# Tuning a minibinder against Treponema TraR

Target, conjugal transfer protein TraR from Treponema sp. (possibly one domain of it): MKKDFIEKQKQKLIELKNELLATINGHNEQVSDIAGVSEPGDEADIASQRIEGTLMNELGEQSTRRLNMINAALDRIEQNQYGICLLCEKPIPESRLEVLPYAPLCVDCQARQERRDR

Starting minibinder, 79 residues: SFLRRRLRRFFPGKDEAIDDLFDFLEENGIRMSRIEQLYFIRKMRHGSAADAVAFLSLFFPISDDDLFRLKAIIEAIQQ

Backbone model:
Amino acid sequence: MKKDFIEKQKQKLIELKNELLATINGHNEQVSDIAGVSEPGDEADIASQRIEGTLMNELGEQSTRRLNMINAALDRIEQNQYGICLLCEKPIPESRLEVLPYAPLCVDCQARQERRDR
Amino acid sequence: SFLRRRLRRFFPGKDEAIDDLFDFLEENGIRMSRIEQLYFIRKMRHGSAADAVAFLSLFFPISDDDLFRLKAIIEAIQQ
């Protein structure tokens, strides 16, 4: 797998990690600037964000799992194992990694795992 | 909805593709919190279609077949 692609993927994973941590910690001030909020009624929508922040505790397990997936993918980059399916050891297609940077399995192994978990 | 209004504002003339996106979100039971919507809008405005898909897939299970369909929908919005 090309070094330039892996470096691009590393940057994507770091950005996703920072965004996930921001959602977990409820740090909203920079996020509303990002969205360019300027319409009437936006204040009510911003107030709804604080209610959703209270729900973060109920989603903690899902957020932890997602953070672990990102960190595991970053560890695989560090170990020169990024883009290798954990089950069959074949390369994961770059097209799959573009839309799922943290994917641990190729399409076939992911589908096989989903059938077993049903 | 907040997300739909913002996307129409930032991507004028793309209402059909935006409607396709919301059909996709509803079909897959995707309901973003407000903070997730704000980050998604940032990905739509400043990232690639793949970046926006990767963000959504982090929070919501999306089948492999639907990942590339979602990417195409987002590409149509961003054009």

The target site combines hydrophobic patches (L16, L20 and I70; V99 through Y102) with charged residues such as K12, E15, E19, E39 and D42. The binder meets it mainly through helices 3, 4 and 5. Every structure and binding effect here comes from prediction, not measurement.

## Step 1: V53A, S57T, L58V

The predicted effect of these helix 4 changes is strongly negative. Binder V53 originally touches target V99, the S57 backbone hydrogen-bonds to target Y102, and L58 rests against target L16, R66, I70 and Y102. The variant has no reliable pose, so the cause is unclear.

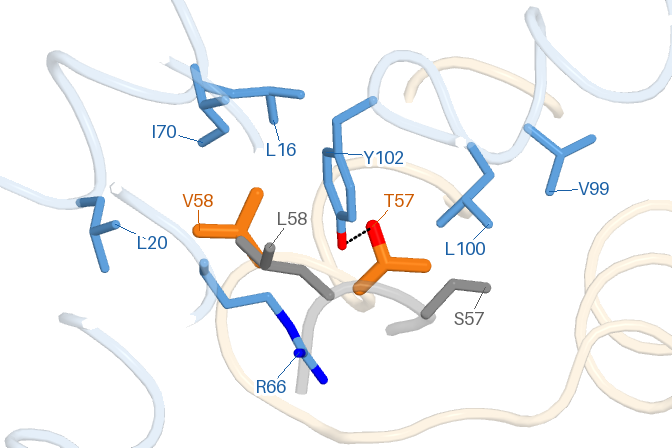
L58V and S57T near target L16, R66 and Y102, with old side chains gray, new ones orange and target residues blue. Each close-up shows one of several predicted models, with close polar atoms joined by dashes; a bond that most other predictions lack is treated as absent in the text.

## Step 2: Y39I

Returning to the starting design, this helix 3 change is computed to be unfavorable. The tyrosine lies across target E19, A22, T23 and V31. Isoleucine may be too small to cover that surface, though the variant cannot be placed with confidence.

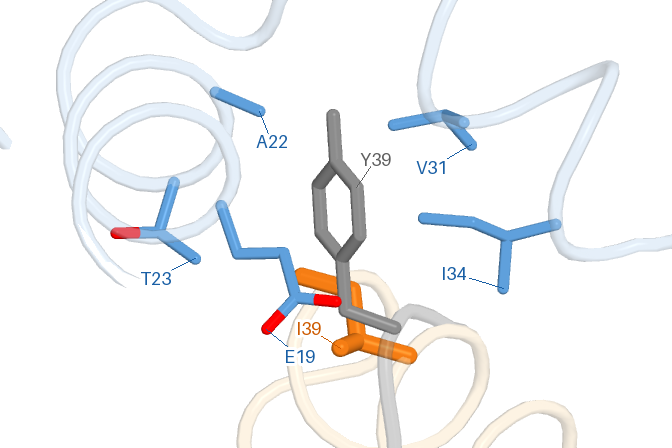
Y39I beside target E19, A22, T23 and V31.

## Step 3: R42K

The predicted effect is neutral, and the starting design stays. On helix 3, arginine leans on target I34, whereas lysine forms a salt bridge with target E15, perhaps an even trade.

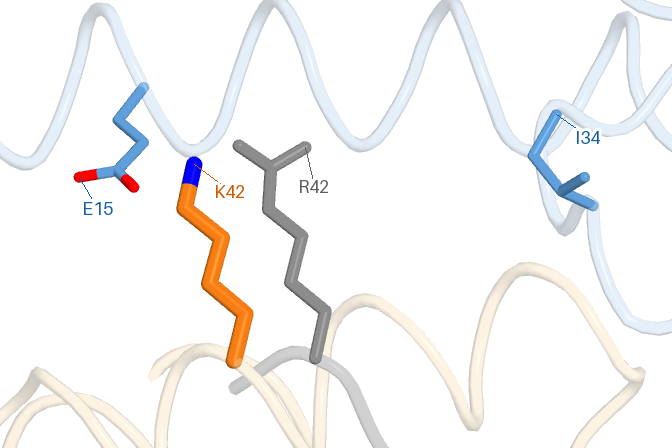
R42K with target E15 and I34.

## Step 4: I35F, F59K

This pair is computed to be very unfavorable. Binder I35 (helix 3) contacts target T23, and F59 (helix 4) contacts target L20. Putting a charge against leucine could be costly, but no dependable pose emerges to check this.

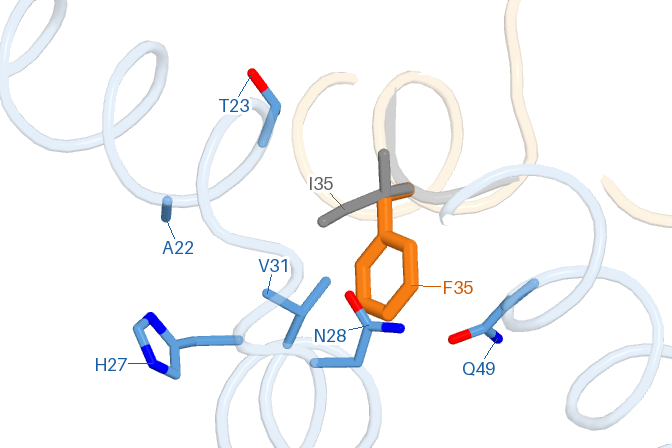
I35F laid onto the earlier pose, near target A22, T23 and V31.

## Step 5: R42K, L58V

Here the predicted effect is positive, giving a new best design so far. Binder K42 pairs with target E15 while also touching I34 and A35. The smaller V58 keeps hydrophobic contact with target L16, I70 and Y102. Since R42K alone is neutral, the valine probably contributes, alone or in combination.

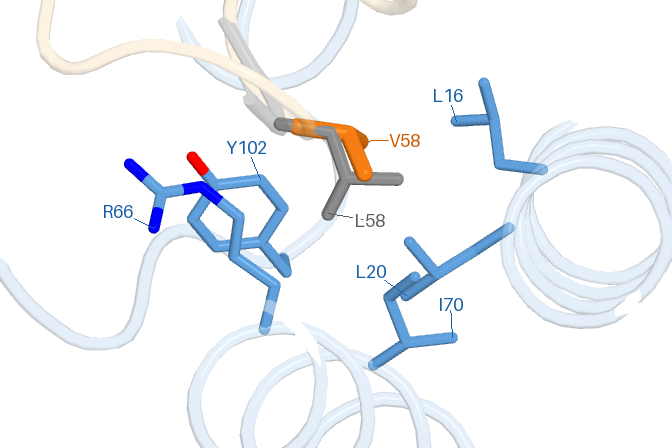
L58V among target L16, L20, R66, I70 and Y102.

## Step 6: R6L

Made on that design, this helix 1 change is computed to be neutral and is not kept. Leucine retains contact with target V37 but loses arginine's salt bridges to E39 and D42, suggesting they add little net benefit.

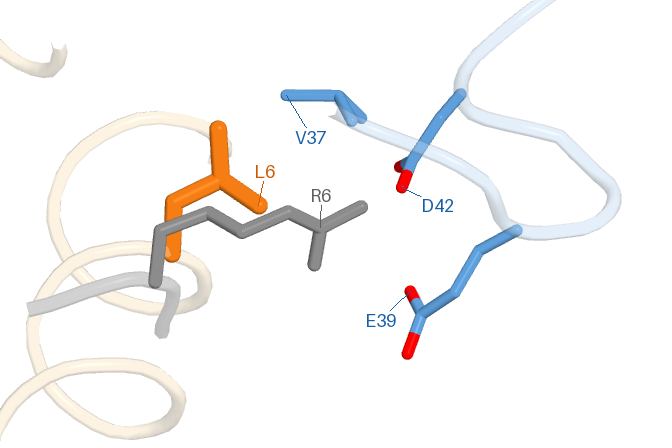
R6L facing target V37, E39 and D42.

## Step 7: R6Y, S57A

The predicted effect is negligible, so neither change stays. Tyrosine replaces the salt bridges to target E39 and D42 with hydrogen bonds. Alanine gives up serine's bond to the target V99 backbone but preserves its own backbone bond to Y102.

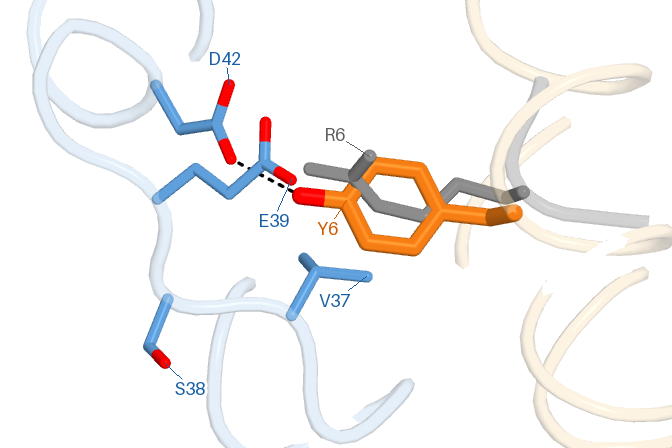
R6Y near target V37, S38, E39 and D42.

## Step 8: F2E, A54M, V58L

Together these are computed to be highly unfavorable, with no trustworthy pose. Binder F2 (helix 1) only grazes target V37 and D42, while A54 (helix 4) sits against target P101, near V58's contact with Y102. Enlarging two neighboring helix 4 residues may crowd the interface, and glutamate could repel target D42.

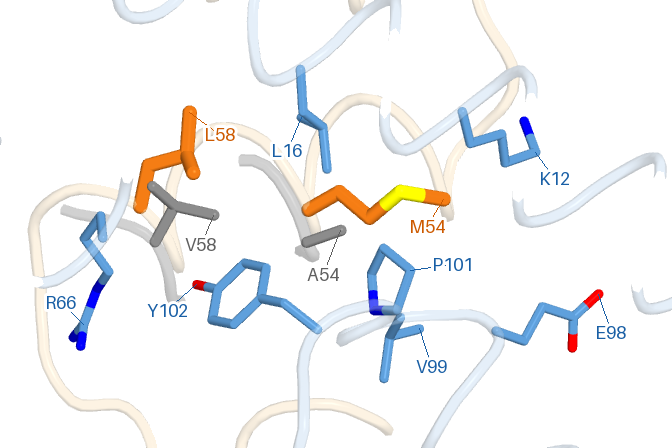
V58L and A54M near target L16, P101 and Y102.

## Step 9: S33I, K43H, G47R

The predicted effect is strongly positive, and all three enter the best design so far. Binder loop positions 33 and 47 previously have no consistent partners. Now I33 brushes target T23 and M56, and R47 forms a salt bridge with target E15, despite the like-charged K12 nearby. On helix 3, H43 swaps lysine's bridges to target E15 and E19 for hydrogen bonds to K12 and E19, while binder K42 gains a bridge to E19. This arrangement may suit the mixed charges better, but no single change can take the credit.

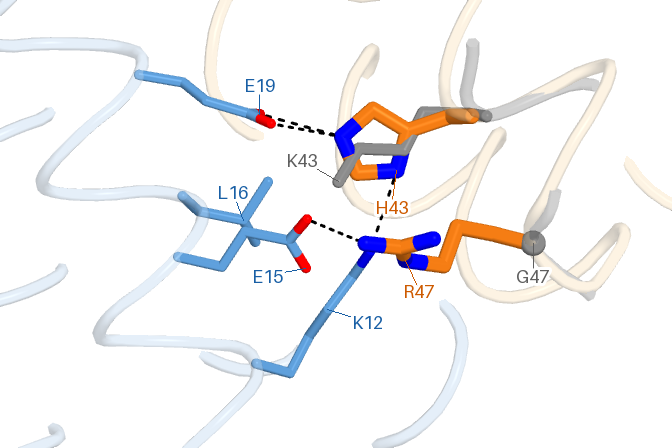
K43H and G47R with target K12, E15, L16 and E19.

## Step 10: R47K, L67Q

This variant is computed to be much less favorable and yields no reliable pose. Lysine retains the charge that binder R47 offers target E15. Glutamine makes a polar residue of L67, which covers target V99 and L100 from helix 5, so it seems the likelier culprit.

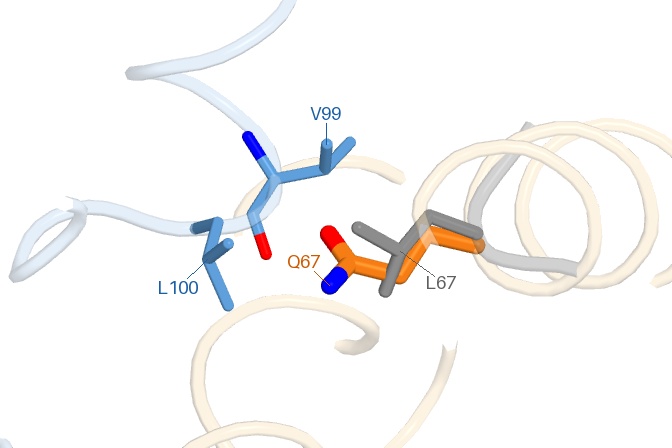
L67Q laid onto the earlier pose, beside target V99 and L100.

## Step 11: E36Q

On its own, this helix 3 change has a positive predicted effect and joins the best design so far. Glutamate hardly reaches target T23, whereas glutamine settles against it. Removing a negative charge near an acidic surface plausibly helps. Binder S57 also gains a hydrogen bond to target Y102, and V58 a contact with R66.

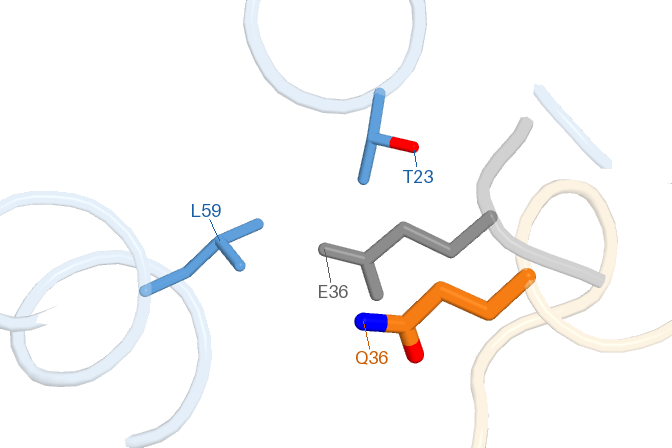
E36Q near target T23 and L59.

## Step 12: R6I, D51Q, F55V

The predicted effect is sharply negative. I6 keeps only a contact with target V37. On helix 4, Q51 loses aspartate's salt bridge to target K12, and V55 still touches target L16 but, unlike phenylalanine, misses E19. Given position 6's earlier tolerance, the helix 4 changes look more responsible.

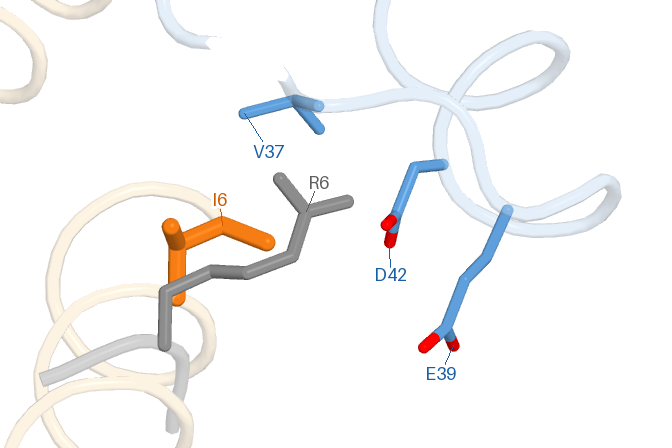
R6I beside target V37, E39 and D42.

## Step 13: I35V, A54F

These are computed to be markedly unfavorable. Binder I35 fits against target A22, T23 and I46, while valine only skims T23 and V31. Where A54 meets target V99 and P101, phenylalanine reaches K12, L13, L16, P101 and Y102. Binder H43 and F55 lose their packing against target E19, suggesting that the bulk displaces its neighbors.

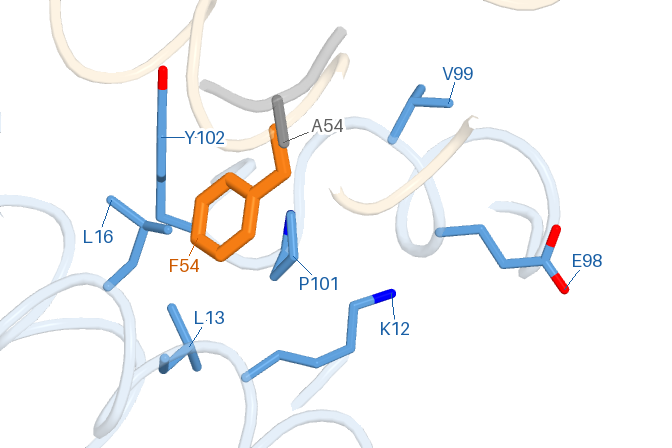
A54F among target K12, L16, P101 and Y102.

## Step 14: Q36I, L38D, V58L

The predicted effect is about neutral, and the variant is set aside. I36 still contacts target T23, but D38 on helix 3 loses leucine's contacts with target I34 and D42. L58 touches target L16 and Y102, versus valine's L16, L20 and R66. The pose shifts, which may offset the losses.

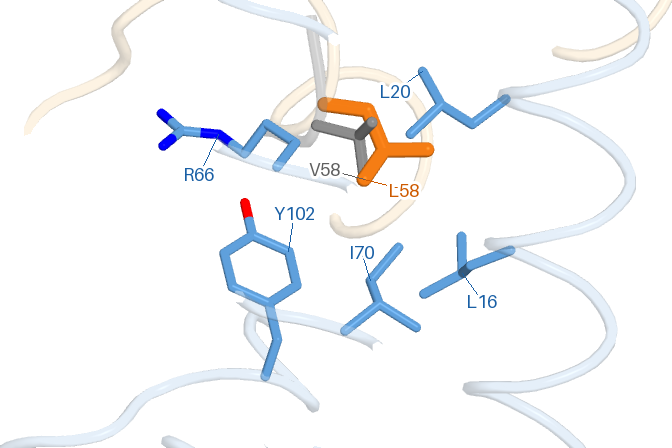
V58L with target L16, L20, R66 and Y102.

## Step 15: A54M, F68N

This combination is computed to be strongly unfavorable. Methionine adds contacts with target K12 and L16, but binder F55 loses L16. On helix 5, asparagine abandons phenylalanine's contacts with target S95 and V99, and binder L67 loses V99 too. Either crowding or lost hydrophobic cover could explain it.

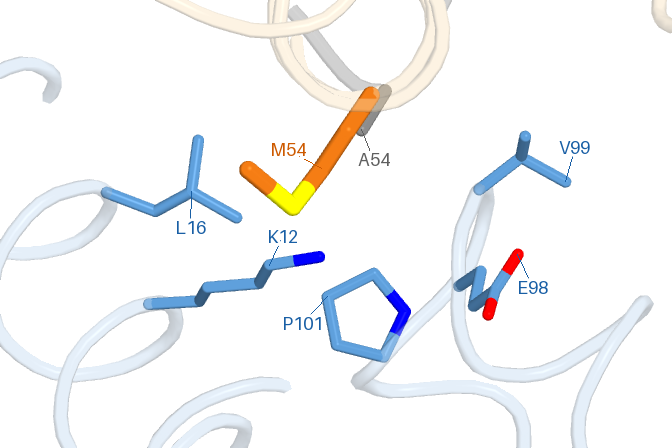
A54M near target K12, L16, V99 and P101.

## Step 16: R6N, I33N, I35Q

The predicted effect is essentially nil, and none is kept. N6 has no steady partner, N33 trades target Q49 for a glancing contact with T23, and Q35 only brushes target A22, T23 and N28. The contacts don't explain why these losses cost so little.

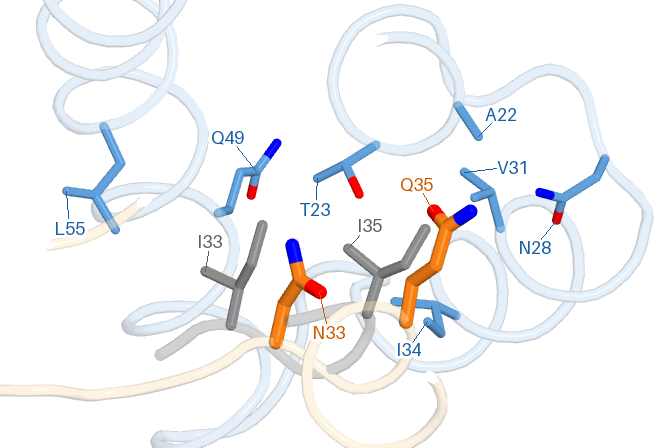
I35Q and I33N near target A22, T23, N28 and Q49.

## The resulting design

The best overall is the step 11 design, carrying S33I, E36Q, R42K, K43H, G47R and L58V. It is computed to be far more favorable than the start, with a confidently modelled interface.

Final sequence: SFLRRRLRRFFPGKDEAIDDLFDFLEENGIRMIRIQQLYFIKHMRHRSAADAVAFLSVFFPISDDDLFRLKAIIEAIQQ

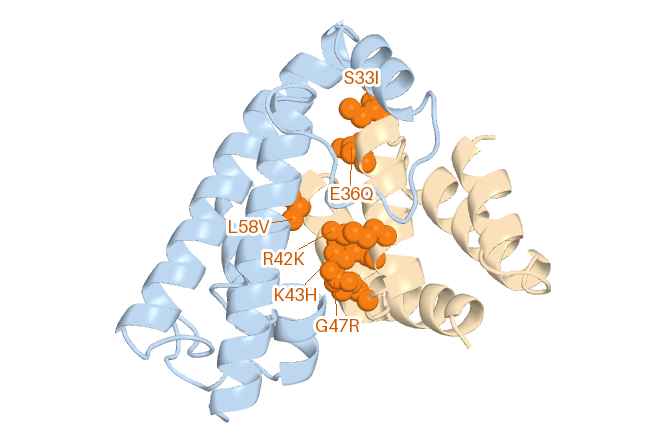
The final complex, with the target pale blue, the binder pale orange and changed side chains as orange spheres.

## What this target wants

The predictions favor a closely fitted hydrophobic face: binder F55, V58 and F59 against target L16 and L20, and V53, A54, L67 and F68 around target V99 through P101. Keep position 54 small and avoid polar replacements at 59, 67 and 68. Every variant breaking those rules is computed to be much worse, although each carries other changes too.

On helix 3, the models prefer tyrosine to isoleucine at 39, and neutral glutamine to glutamate at 36. They also favor K42, H43 and R47 as a group facing target E15 and E19, with binder D51 paired to target K12. Position 6 accepts varied side chains. Extra contacts alone do not guarantee better predicted binding, especially when added bulk disturbs existing ones.